Student: The target is a bacterial RidA family protein with this sequence: MASTHKVPDILNVVKSSAPYSQVVQHENMLYVSGITGMDYEKGKLAGSDFESQARQAFVNISKILIECGSHMSKVIKTTVFLCDAENFDEMNNLYKEYFPKNPPARSTPIVGLPIDTLHISIECVAYID

The starting design is a 74-residue minibinder: MKKTIMFFTNGDETKDYTVEIDGKKYEFKNVYRVIVEPYLNKKNKWFVDVTMDDENGELDDFGEIIEAKDIKVR

Where do they meet?

Tutor: The binder's strands lie across the target's helical residues Ser62, Lys63, Ile66, Glu67, Glu97 and Tyr98, and reach target loops around Glu41, His71 and Lys101. All structures and binding outcomes here come from computer models, not measurements.

Student: Claim: the binder's G63Y variant and the starting design bind about equally. True or false?

Tutor: False; predicted binding is far worse. Gly63, on strand 6, only grazes the target's Ile66 and His71. With tyrosine, no reliable bound arrangement emerges, perhaps because a ring cannot fit there.

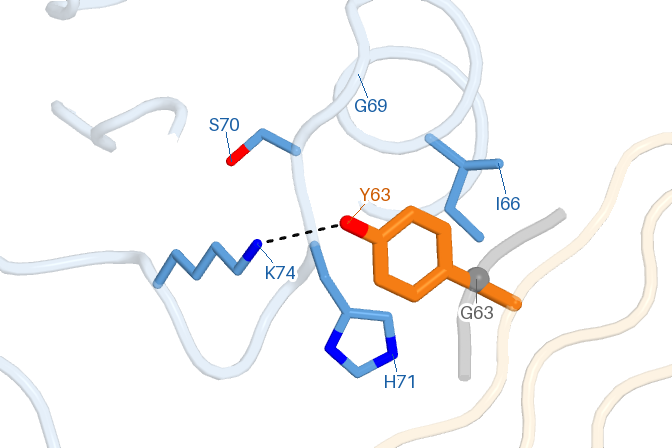
G63Y near target Ile66, His71 and Lys74, with the old residue gray, the new one orange and the target's residues blue. The close-ups each come from a single predicted structure, whose polar contacts are dashed; the text counts only contacts that most of the models share.

Student: Does I65F weaken the interaction?

Tutor: No, it is predicted to tighten. Ile65, on strand 6, rests against target Glu67, while phenylalanine also reaches Asn12, Lys63 and Ile66. The broader ring probably buries more surface, though neighboring contacts shift too. This design becomes the running best.

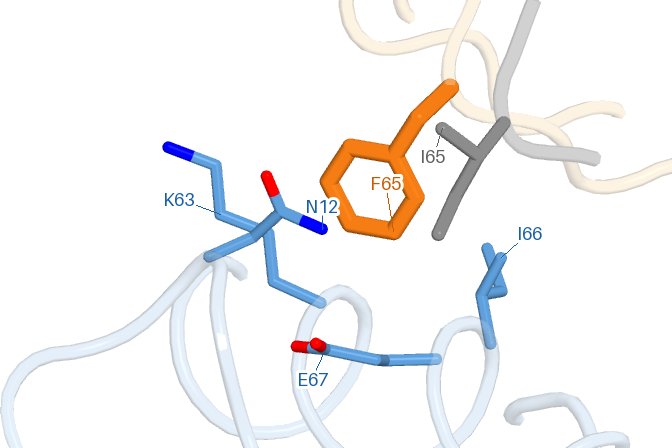
I65F beside target Asn12, Lys63, Ile66 and Glu67.

Student: True or false: F65T would cost some binding.

Tutor: True, and the predicted loss is large, with no dependable placement on the target. Small, polar threonine presumably cannot cover the patch that the ring spans.

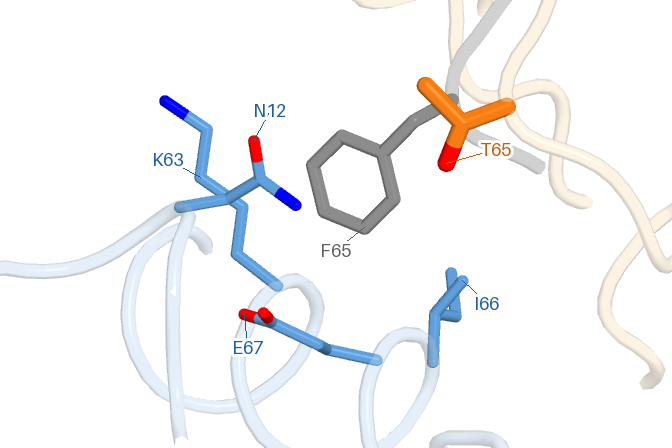
F65T superimposed on the earlier design's pose, by target Asn12, Lys63, Ile66 and Glu67.

Student: Is the V48F variant a stronger binder than the running best, or a weaker one?

Tutor: A far weaker one, by prediction. Val48, on strand 5, just brushes target Ile66, and the variant's binding position is uncertain. Extra bulk might disturb the strand, but the contacts don't establish a cause.

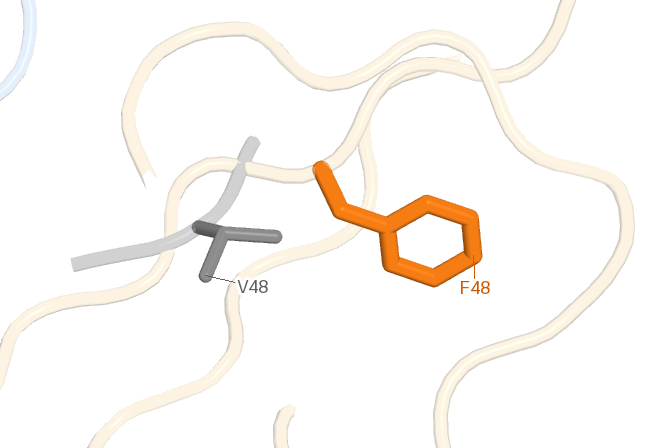
V48F superimposed on the earlier design's pose, with no target residue near enough to draw.

Student: I only have budget for variants that improve binding. Does F8L qualify?

Tutor: It doesn't; predicted binding is flat. On strand 1, leucine lies against target Glu97 and Tyr98 just as phenylalanine does, suggesting that the ring is dispensable. Ties leave the running best unchanged.

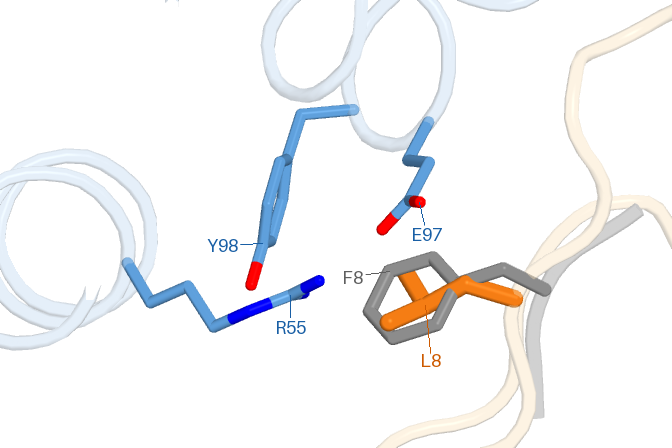
F8L near target Arg55, Glu97 and Tyr98.

Student: Claim: the Y32W variant and the running best bind about equally.

Tutor: False; it is computed to bind far worse. Tyr32, on strand 4, nestles against target Pro100 and Lys101, whereas tryptophan yields no trustworthy complex. Its larger double ring may not fit that loop.

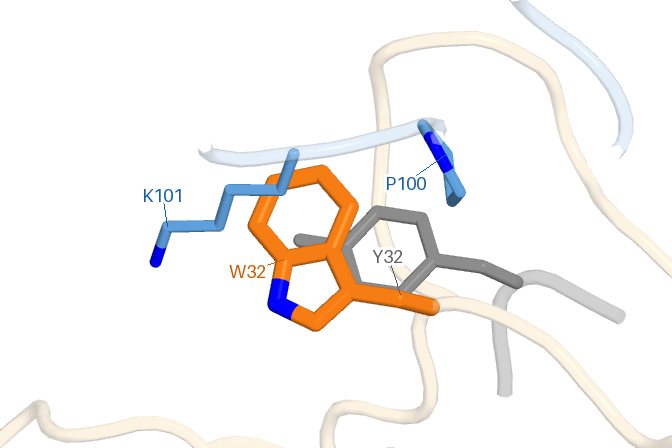
Y32W beside target Pro100 and Lys101.

Student: Does D12S weaken the interaction?

Tutor: No, modelled binding is essentially unaffected. The binder's loop residue Asp12 forms a salt bridge with target Lys96, and serine makes no lasting contact. Water may compete with that bridge, leaving it worth little.

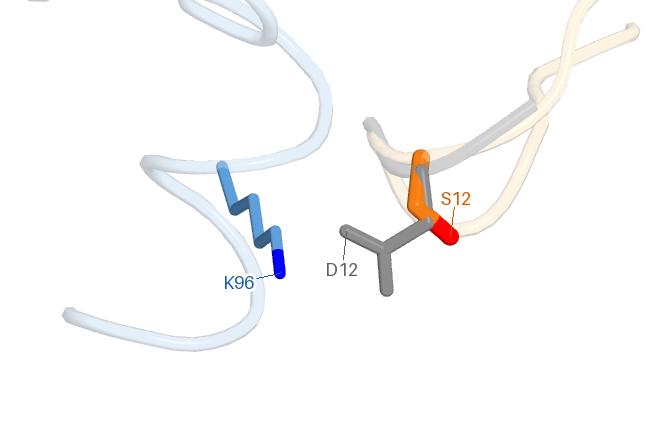
D12S near target Lys96.

Student: True or false: M6I would cost some binding.

Tutor: False; predicted binding is retained. In the running best, Met6 on strand 1 only skims target Val59 and Tyr98. Isoleucine has no steady partner, but there seems little to lose.

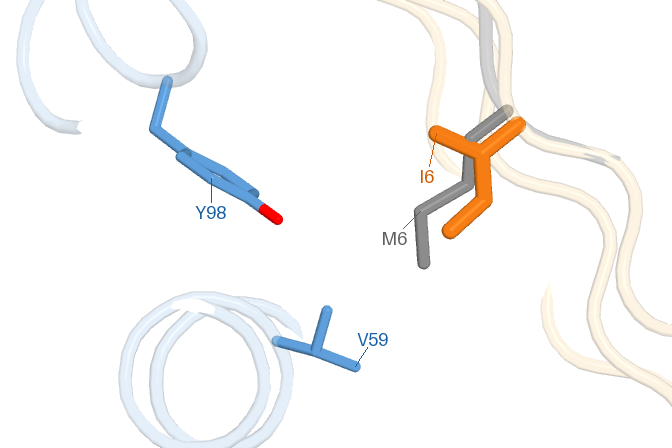
M6I near target Val59 and Tyr98.

Student: Which describes the D49Q variant, stronger or weaker?

Tutor: Much weaker, in the prediction. Asp49, on strand 5, hydrogen-bonds to target Ser62 and His71 and sits against Ile66 and His71. Glutamine keeps only the Ile66 contact. Binder Val50 also loses its backbone bond to target His71, and binder Leu40 its packing with target Glu41. The short, charged side chain apparently suits this spot better than a longer, neutral one.

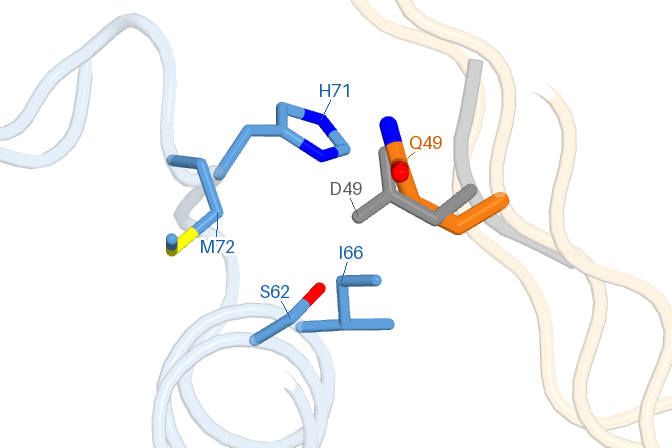
D49Q among target Ser62, Ile66, His71 and Met72.

Student: Does F8Y earn a place in my budget?

Tutor: No; expected binding is level. Tyrosine keeps the packing and adds a hydrogen bond to target Tyr98, while binder Asn10 and Asp12 let go of target Lys96. These changes may cancel, or each may matter little.

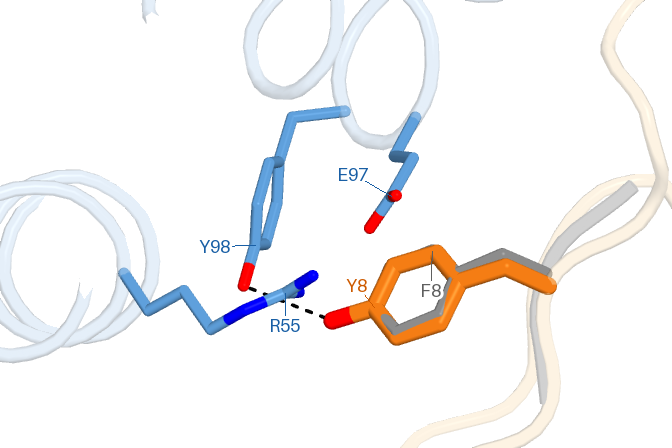
F8Y near target Arg55, Glu97 and Tyr98.

Student: Claim: the N41G variant binds about as well as the running best.

Tutor: False; predicted binding is worse. The binder's loop residue Asn41 hydrogen-bonds with target Glu41, involving the backbone of each. Glycine loses this hold, possibly by making the loop floppier, although binder Thr51 gains contact with target Pro100.

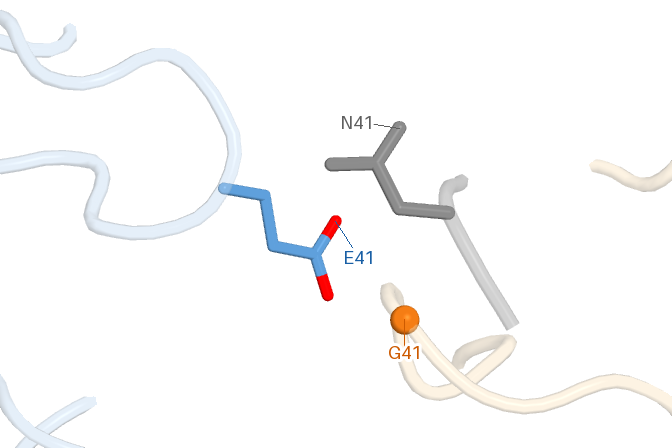
N41G beside target Glu41.

Student: Does N41Y weaken the interaction?

Tutor: No, its computed strength is about the same. Tyrosine keeps its own backbone bond to target Glu41 and trades the bond to that residue's backbone for packing. Staying engaged seems to matter more than having asparagine.

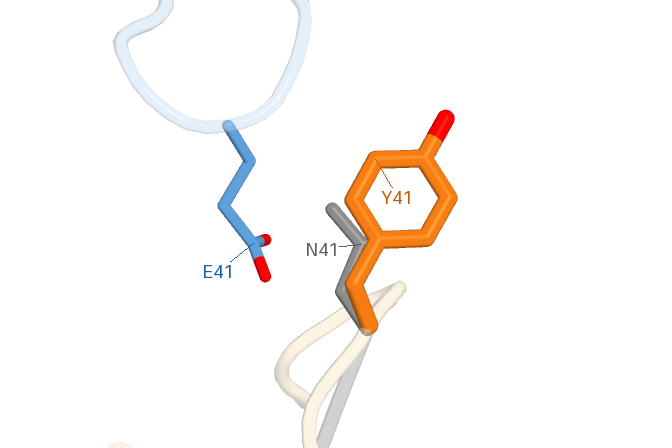
N41Y beside target Glu41.

Student: True or false: F8V would cost some binding.

Tutor: False; binding is predicted to hold. Valine touches target Glu97 but no longer Tyr98, which binder Met6 now meets, perhaps compensating. Binder Asn10 and Asp12 again release target Lys96.

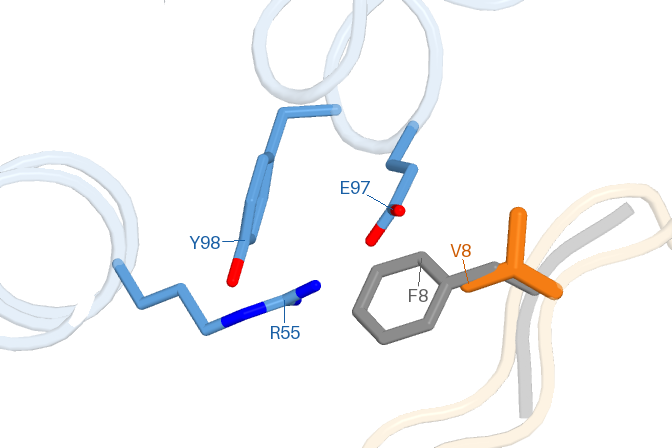
F8V near target Arg55, Glu97 and Tyr98.

Student: Does R33K make a stronger binder or a weaker one?

Tutor: A stronger one, as modelled. Arg33, on strand 4, leans on target Tyr98 and hydrogen-bonds to its backbone. Lysine keeps the packing without that bond, and binder Ile35 now meets Tyr98 too. The slimmer side chain may allow a closer fit. The running best now carries I65F and R33K.

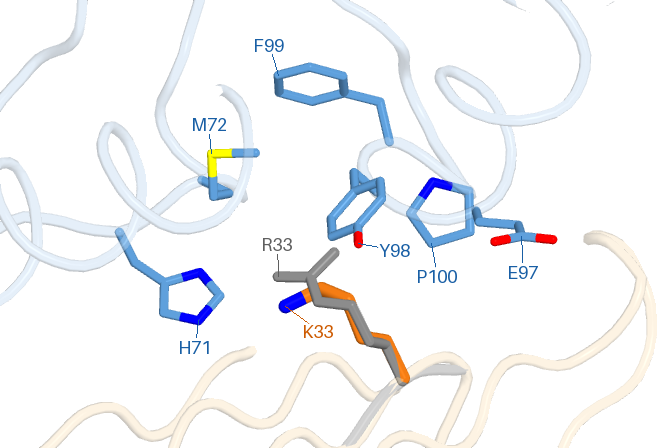
R33K among target His71, Glu97, Tyr98 and Pro100.

Student: With my budget limited to improvements, does F65I qualify?

Tutor: It doesn't; predicted binding goes down. Isoleucine retains target Glu67 but gives up Asn12, Lys63 and Ile66. Binder Glu37 and Tyr39 regain contacts with target Lys63 and Glu67, respectively, apparently without making up for the ring.

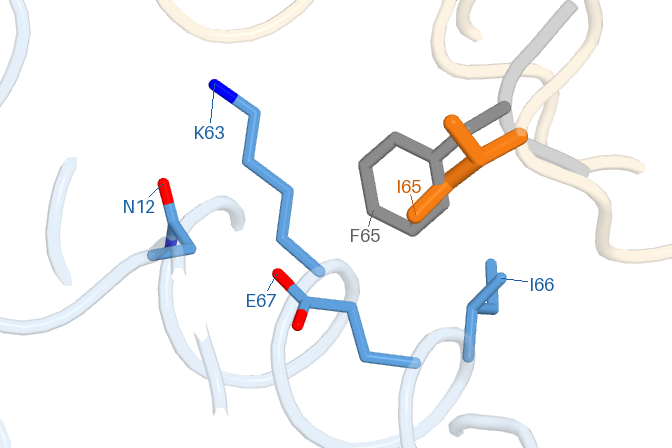
F65I beside target Asn12, Lys63, Ile66 and Glu67.

Student: Claim: the F47V variant and the running best bind about equally.

Tutor: False; modelled binding is far worse. Phe47, on strand 5, covers target Ser62, Lys63 and Ile66. Valine no longer reaches Ser62, and binder Lys45 loses its hydrogen bond to target Asn12, among other shifts. The smaller side chain probably leaves the helix poorly covered.

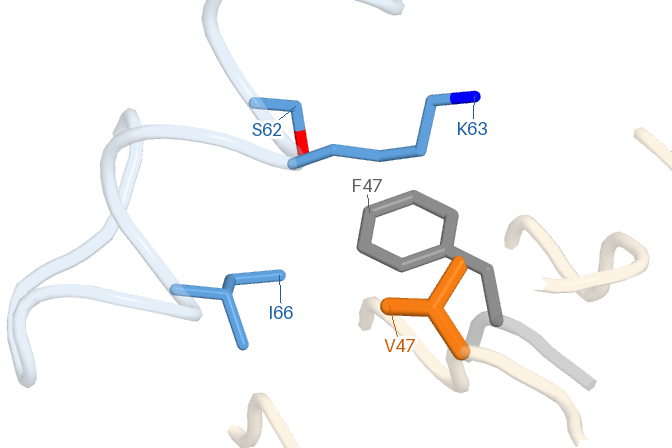
F47V beside target Ser62, Lys63 and Ile66.

Student: Does E58D weaken the interaction?

Tutor: No, it is predicted to be essentially unaffected. Either acidic residue on strand 6 makes only glancing contact with target Lys101, so length likely matters little.

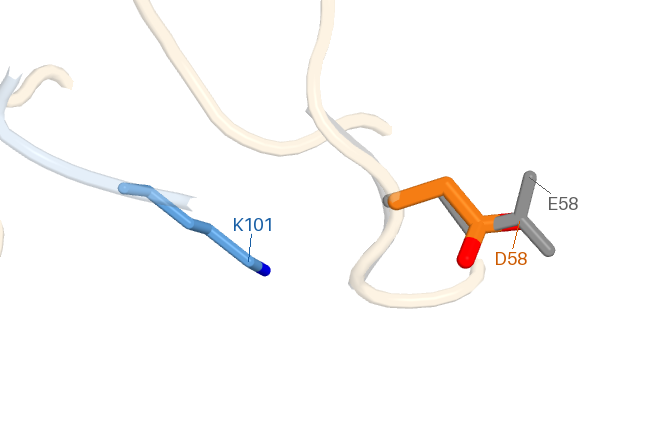
E58D near target Lys101.

Student: Which design is best overall?

Tutor: The one with I65F and R33K. It is predicted to bind far better than the start, and its interface is modelled with confidence. Its sequence is: MKKTIMFFTNGDETKDYTVEIDGKKYEFKNVYKVIVEPYLNKKNKWFVDVTMDDENGELDDFGEFIEAKDIKVR

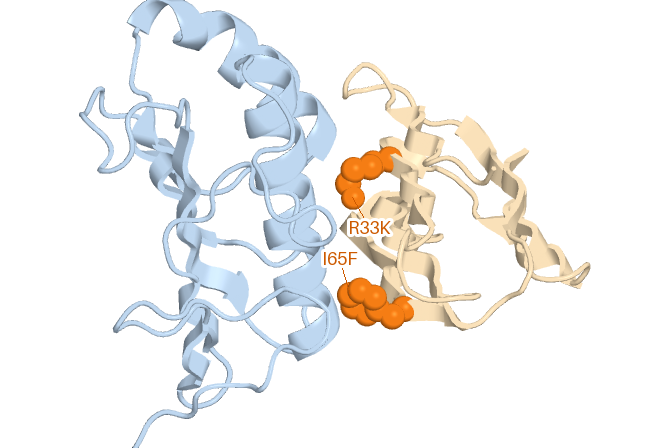
The final complex, with the target pale blue, the binder pale orange and the side chains from I65F and R33K as orange spheres.

Student: What does this target want from a binder?

Tutor: The predictions favor broad hydrophobic rings, the binder's Phe47 and Phe65, over the target helix around Lys63 and Ile66. They also favor a short hydrogen-bond acceptor, Asp49, at target Ser62 and His71, and Tyr32 against target Pro100 and Lys101. Lysine is preferred to arginine at binder position 33, beside target Tyr98, and position 41 does best with a residue that stays engaged with target Glu41, such as asparagine or tyrosine.

Binder positions 6, 8, 12 and 58 tolerate the edits tried. The predictions argue against shrinking Phe47 or Phe65, putting large rings at 48 or 63, or using tryptophan at 32, glutamine at 49 or glycine at 41.